Target, ribonuclease HII from a Candidatus Saccharibacteria bacterium: MRLENSLRRDGKLFVCGIDEVGRGCLAGPLVAAAVILPANWRKPLKDSKLLSAQMREELNEYILEKSLASGIGWVDNFDVDELGLTQSVRLAYMRALEDMNSGFSIAVIDGNYNYLDDFEVAQTLIKADQKVSCVAAASIIAKVARDKYMSKQSEIHPEYDFIKNVGYGTKKHREALMNNGLTSLHRKSFCKAFL

Starting binder, a 122-residue nanobody: QVQLQESGGGSVQPGGSLTLSCAASGYTDSIKAMGWFRQAPGKENEGVAAIEIKSGSTTYADSVKGRFTISRDNAKDTVYLRMNSLKPEDTAIYYCASLQINVRPPFSGLYWGQGTQVTVSS

The predicted pose of the binder on its target:
């Protein structure tokens, strides 16, 4: 809460964290989330990627119950191919904010690129998912939603190991591409080097 | 929709006190937090204090901490800003605002009241 509390003391009373999952995947959607946490938030959220899937799911439910506002934005693999990665992340962020359907004082974006740079109330912070509770919360929500989607897709496309790789280009995933070709979930523009 | 009406502004001498109130009416069940913001002449809008409806947790800008107190009357859907030890720098239009869900907002916007003038004459 250090950055959120500093922003609040500077008069930015409602801090929104934004993050996405699935940028580098060969398959599946890009998912973003936006979260406003209560000022008295004390639950540790950093290092959520080290948690078991069950623990991360429990944190997800807690965040959704206790947050002041939250939203999720989806951009499918076809749109990622059509729009390119930068515009797809921007679209996912906008959809997350629309789904949150709430105002805010400032948005904090994970990383060093401001995908909302035509909006005057957003800033970036490198490793914000490790430093800022509302960004860590957004990271958890986006990851749980995307992983659940990819788990369901693994039942339809069992050859690609989606249950484990969730669409990322692991060795098993790349071998499956060479052996079986693309599915309707694959980002064709990302996969050319592996065919 | 939620409607916000501020009252209690006025003129005071330095060191004086005022209490602002903000009554919320309409669809108030969607309100998650309420706060006070101010805009001094030639300055950007800044948050002053906020209170979260469910927890009662309060937040203050450093410029007012220790001098201003935000509180809430649950029965009246009303928040108050008690301002003590007022300084000429506190001269501004004070706006009540609410954080709501399930309402179509601008991305960076809050729902605002009409504002009430506070003047601290030096």

The site was largely hydrophobic, comprising the target's Leu13, Phe14, Ile36, Leu68 and Ala69, a helical stretch from Met94 to Met100, and nearby Phe119. It was bordered by Arg8, Arg9 and loops spanning Pro38 to Asn40 and Asn101 to Ser105. The nanobody, numbered sequentially along its chain, met this surface with its framework and all three binding loops (CDRs). All structures and binding outcomes described here came from computational prediction, not measurement. Each candidate was compared with the baseline, the best design up to that point.

Swapping Leu99 to Phe in CDR3 gave a candidate that scored far below the starting design. Leu99 had rested against the target's Phe14 and Leu68, whereas the variant could not be placed reliably on the target. A rigid aromatic ring was probably too bulky for this space.

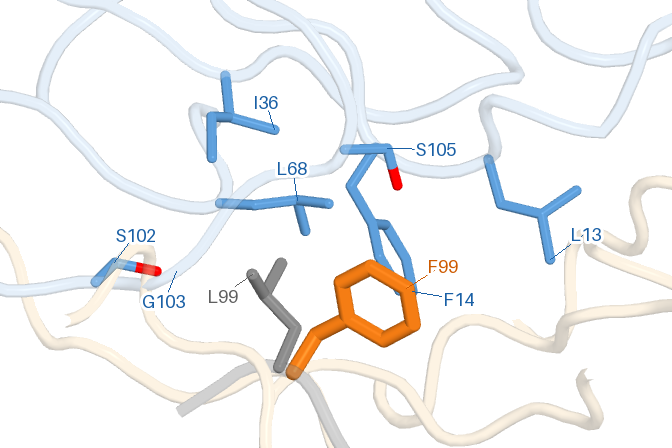
Leu99 to Phe, overlaid on the earlier pose near target Phe14, Ile36 and Leu68, with the old side chain gray, the new one orange and target residues blue. Each close-up shows one of several predicted models, with close polar atoms joined by dashes; the description keeps to bonds found in a majority of the models.

Two CDR3 swaps, Ile101 to Val and Ser108 to Gly, were together predicted to make binding much tighter, and this candidate became the baseline. Ile101 had only grazed the target's Asn101, while the shorter Val settled against Ala69. Binder position 108 gave up contact with Val121 and lay loosely beside Gly103, Phe104 and Glu120. Smaller residues may have let the loop seat better, although neither swap could be credited separately.

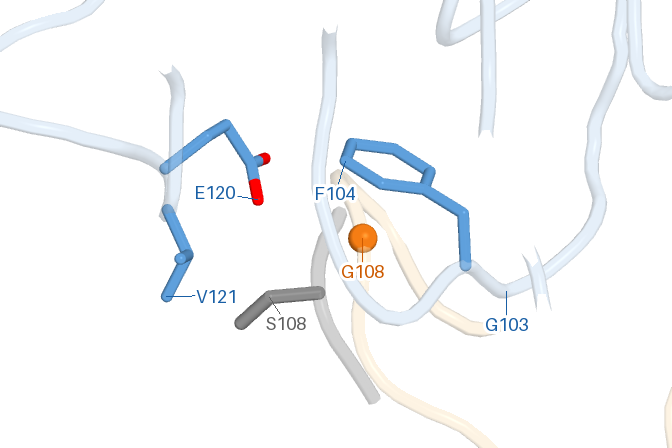
Ser108 to Gly, with target Gly103, Phe104, Glu120 and Val121.

Ser55 to Phe, in CDR2, was expected to hurt binding and was dropped. Serine had lightly brushed the target's Asn40, and phenylalanine found no consistent partner. This polar edge apparently offered a hydrophobic ring nowhere to bury itself.

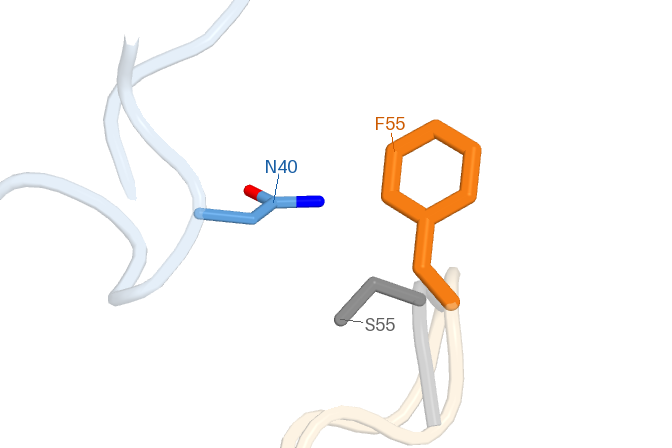
Ser55 to Phe, with target Asn40.

With Pro105 to Arg in CDR3, the candidate scored above the baseline and replaced it. Proline had made marginal contact with the target's Asn101, whereas arginine lay against Ser102. The binder's Gly108 also gained a backbone hydrogen bond to the target's Phe104, while its Ser57 lost a hydrogen bond to Asn40. No salt bridge appeared, so the benefit may have come from releasing proline's constraint on the loop.

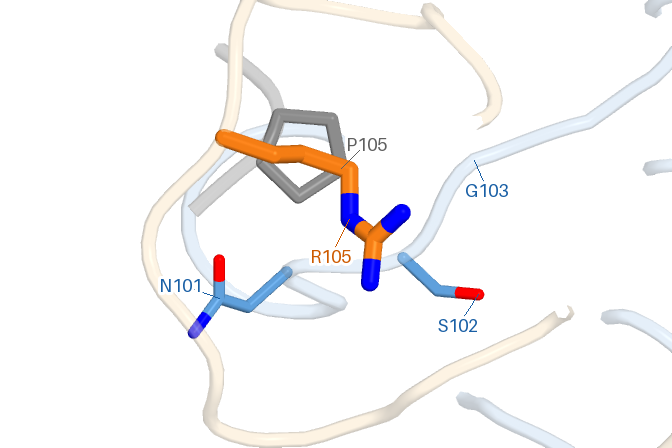
Pro105 to Arg, with target Asn101, Ser102 and Gly103.

Combining Leu99 to Phe with Gly108 to Ser in CDR3 was predicted to weaken binding greatly, and neither swap was kept. In the baseline, Leu99 fitted among the target's Phe14, Ile36, Leu68 and Gly103, and Gly108 bonded to the Phe104 backbone. The variant had no dependable bound arrangement. Phe99 alone had already had that effect, so the cost of Ser108 remained unknown.

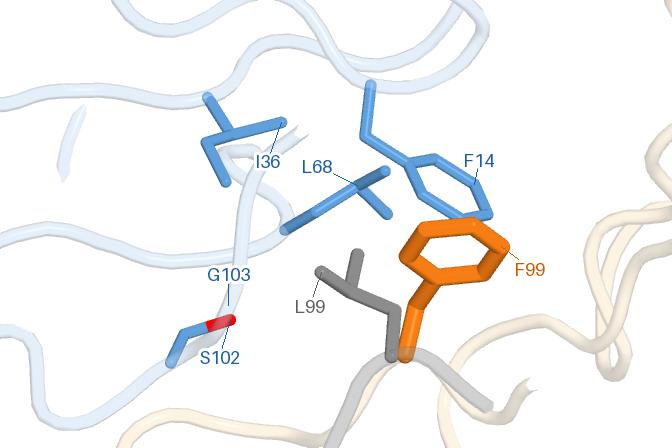
Leu99 to Phe, overlaid on the earlier pose near target Phe14, Ile36, Leu68 and Gly103.

The candidate carrying Phe107 to Ile and Gly109 to Ser, both in CDR3, was predicted to bind more tightly and became the baseline. Phe107 had covered the target's Met94, Leu97 and Phe119; isoleucine retained these and added Glu98. Binder position 109 only skimmed the target's Gly103 before and after. A branched aliphatic chain may have fitted the helix surface better, but the two swaps were not tested apart.

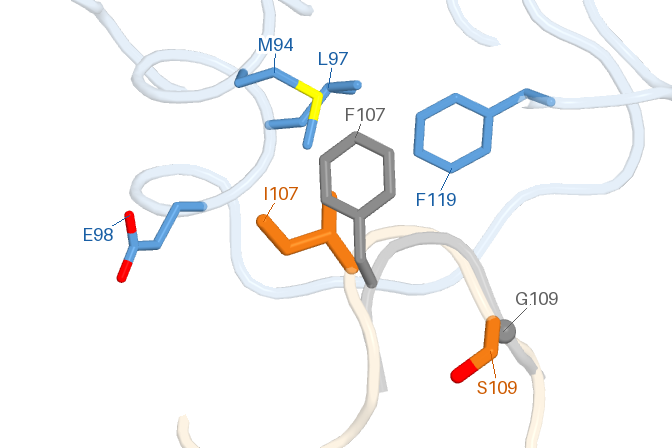
Phe107 to Ile and Gly109 to Ser, with target Met94, Leu97, Glu98 and Phe119.

Gln100 to Thr and Asn102 to Gly, also in CDR3, were jointly expected to help, and both were carried forward. Thr100, like the glutamine before it, stayed at the fringe of the target's loop around Asn101. Binder position 102 went from a glancing contact to a backbone hydrogen bond with that asparagine. The binder's Val101 regained a contact with Ala69 that had lapsed, and its Leu110 lost one with Phe104. Glycine's flexibility plausibly favored the new bond, though Thr100 may also have contributed.

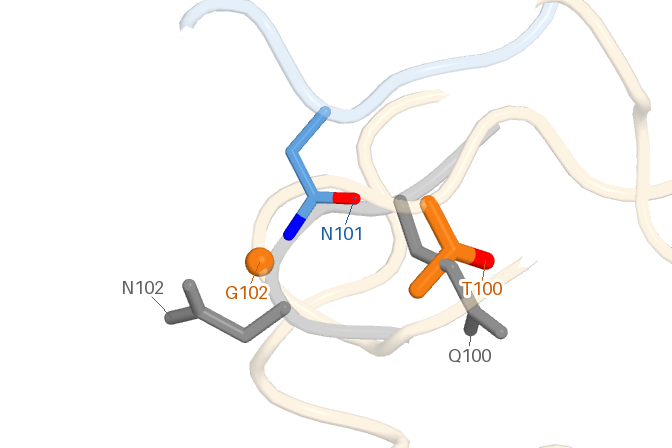
Gln100 to Thr and Asn102 to Gly, with target Asn101.

Pairing Ser55 to Leu in CDR2 with Ile107 to Lys in CDR3 scored below the baseline, which was retained. Leu55 lost serine's faint contact with the target's Asn40. Lys107 kept Phe119 but no longer reached Met94, Leu97 or Glu98, and formed no salt bridge despite the acidic residues nearby. A charge on this hydrophobic patch was a likely cost, although the swap at 55 could have shared the blame.

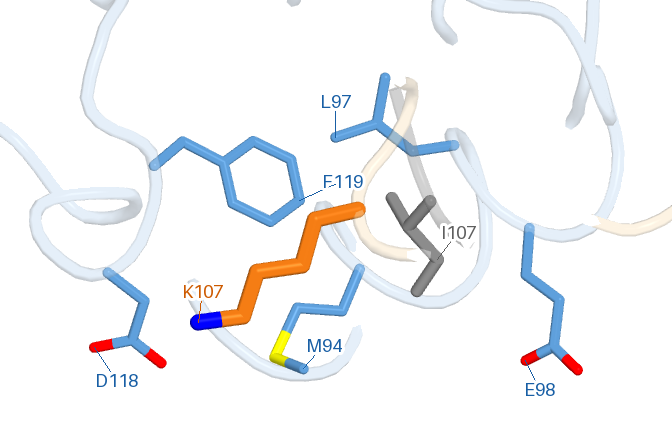
Ile107 to Lys, with target Met94, Leu97, Glu98, Asp118 and Phe119.

Thr59 to Leu in CDR2, together with Arg105 to Gly in CDR3, left predicted binding about the same and was not adopted. Leu59 kept threonine's contact with the target's Arg8 and added Ala39. Arg105 by now only brushed the target's Asn101, and glycine made no lasting contact. Unless the two effects cancelled, the arginine side chain mattered little, consistent with its earlier benefit arising from the removal of proline.

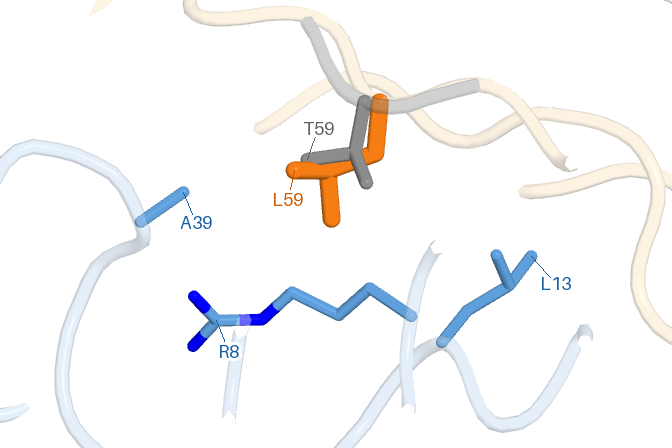
Thr59 to Leu, with target Arg8, Leu13 and Ala39.

A candidate with Leu99 to Ser and Val101 to Met in CDR3 was predicted to bind far more weakly and was discarded. Leu99 had filled the hollow by the target's Phe14, Ile36 and Leu68, and Val101 had met Ala69; the variant yielded no trustworthy complex. Small, polar serine probably left that hollow empty, and methionine may have crowded Ala69, but the effects could not be separated.

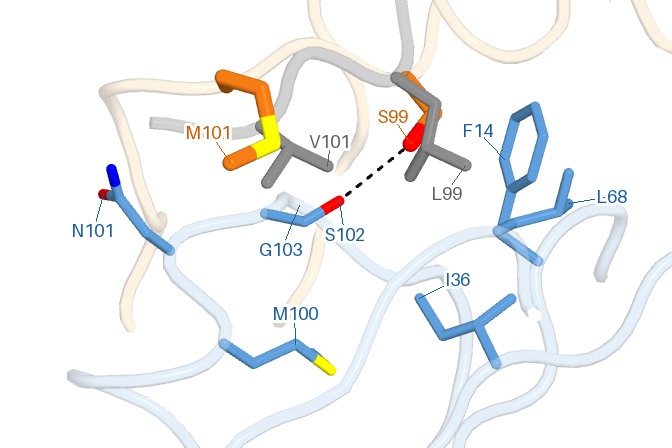
Leu99 to Ser and Val101 to Met, overlaid on the earlier pose near target Phe14, Ile36, Leu68 and Asn101.

Gly102 to Glu in CDR3 was expected to hurt, so glycine stayed. The backbone hydrogen bond to the target's Asn101 survived, and the contacts therefore did not explain the decline. Glycine may simply have suited the loop's shape better than either glutamate or the original asparagine.

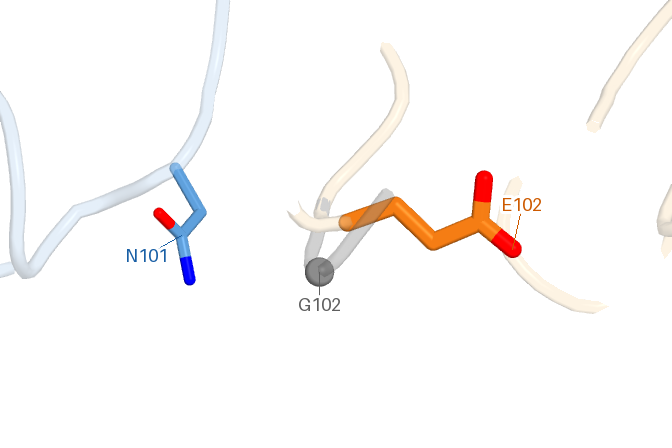
Gly102 to Glu, with target Asn101.

Leu99 to Ile in CDR3 scored below the baseline and was set aside. Isoleucine held on to the target's Phe14 and Ile36 but lost Leu68 and Gly103. The binder's Gly102 also lost its hydrogen bond, while its Val103 and Ser109 gained backbone bonds to the target's Asn101 and Gly103, respectively. Because isoleucine matches leucine in size but branches closer to the backbone, the result suggested that shape mattered here as well as hydrophobicity.

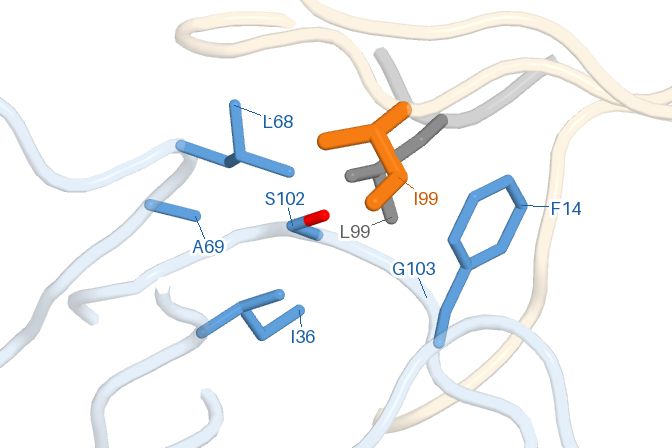
Leu99 to Ile, with target Phe14, Ile36, Leu68 and Gly103.

For Ala50 to Thr in CDR2, predicted binding was much weaker, and alanine was kept. Both residues sat against the target's Leu13 and Phe14, but the variant lost two CDR3 contacts, Val101 with the target's Ala69 and Ile107 with its Met94. The larger, partly polar side chain may have disturbed a close fit and shifted the binder.

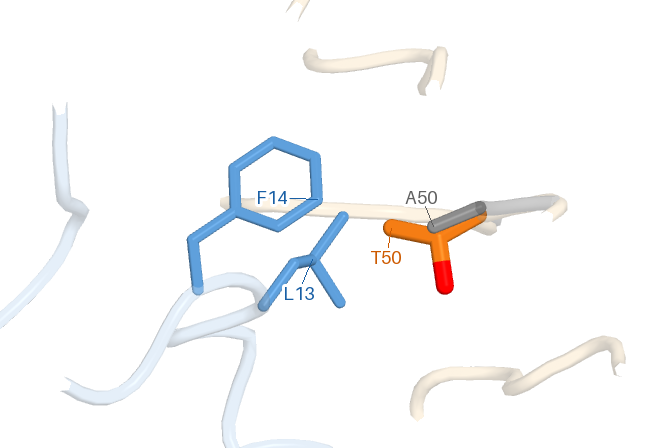
Ala50 to Thr, with target Leu13 and Phe14.

The Ser57 to Asn candidate, altered in CDR2, scored about level with the baseline and did not replace it. Serine had lain loosely by the target's Ala39 and Asn40, whereas asparagine hydrogen-bonded to the Ala39 backbone. Meanwhile, the binder's Ile107 lost contact with Met94. That loss may have offset the gain, or the new bond may have been worth little more than the bonds to water it replaced.

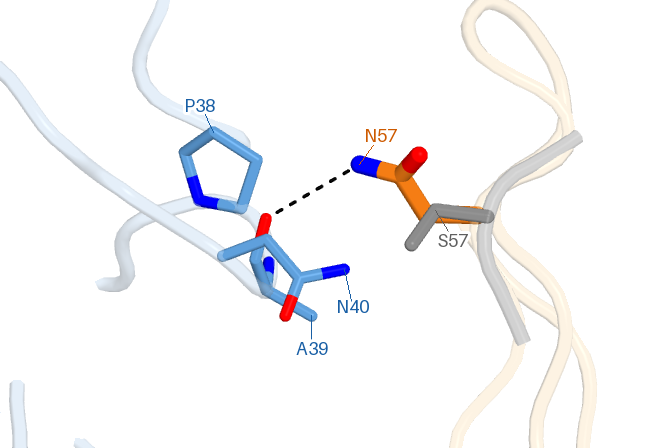
Ser57 to Asn, with target Pro38, Ala39 and Asn40.

Ala50 to Phe in CDR2 scored far below the baseline and was not retained. The ring kept alanine's contacts with the target's Leu13 and Phe14 and also reached Arg8, while the binder's Ser109 gained a backbone hydrogen bond to Gly103. These added contacts did not account for the drop. Taken with the threonine result, it suggested that position 50 had room for only a very small side chain.

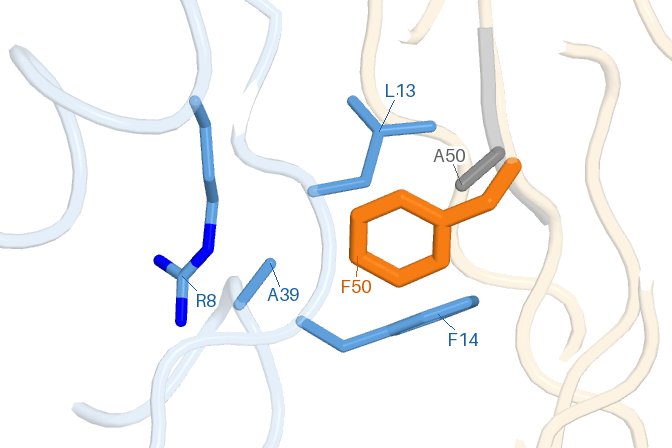
Ala50 to Phe, with target Arg8, Leu13, Phe14 and Ala39.

The best design overall carried Gln100 to Thr, Ile101 to Val, Asn102 to Gly, Pro105 to Arg, Phe107 to Ile, Ser108 to Gly and Gly109 to Ser, all in CDR3. It was predicted to bind much more tightly than the starting design, with a confidently modelled interface.

Its sequence was: QVQLQESGGGSVQPGGSLTLSCAASGYTDSIKAMGWFRQAPGKENEGVAAIEIKSGSTTYADSVKGRFTISRDNAKDTVYLRMNSLKPEDTAIYYCASLTVGVRRPIGSLYWGQGTQVTVSS

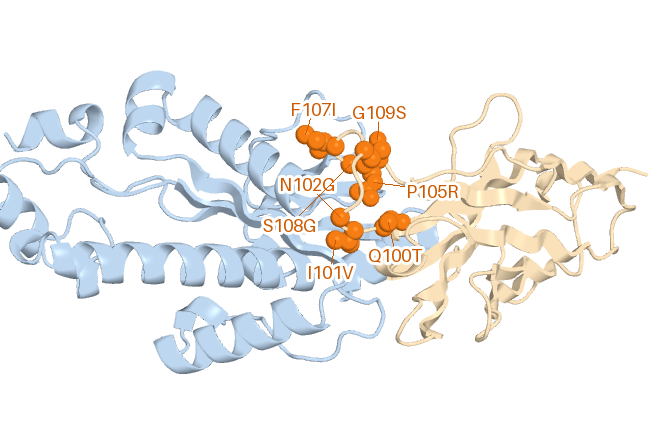
The final complex, with the target pale blue, the binder pale orange and the side chains that differ from the start as orange spheres.

For this target, the predictions favored closely fitted hydrophobic side chains: Ala50 against the target's Leu13 and Phe14, and Leu99 among its Phe14, Ile36 and Leu68. Val101 at the target's Ala69 and Ile107 across its Met94, Leu97, Glu98 and Phe119 also featured, though each arrived with another swap. Glycine was favored at binder positions 102 and 108, whose backbones bonded to the target's Asn101 and Phe104, as was replacing proline at 105. Unvaried binder residues completed the interface, with Ala33, Phe37 and Leu110 around the target's Phe14, and Gly47, Glu52 and Asp62 hydrogen-bonding to the backbone of Gly11, Ala39 and Arg9, respectively. The predictions argued against enlarging position 50, replacing leucine at 99, placing glutamate at 102 and, less certainly, lysine at 107. At the CDR2 rim, they disfavored bulky hydrophobic residues at 55 and showed no clear reward for added contacts at 57 or 59.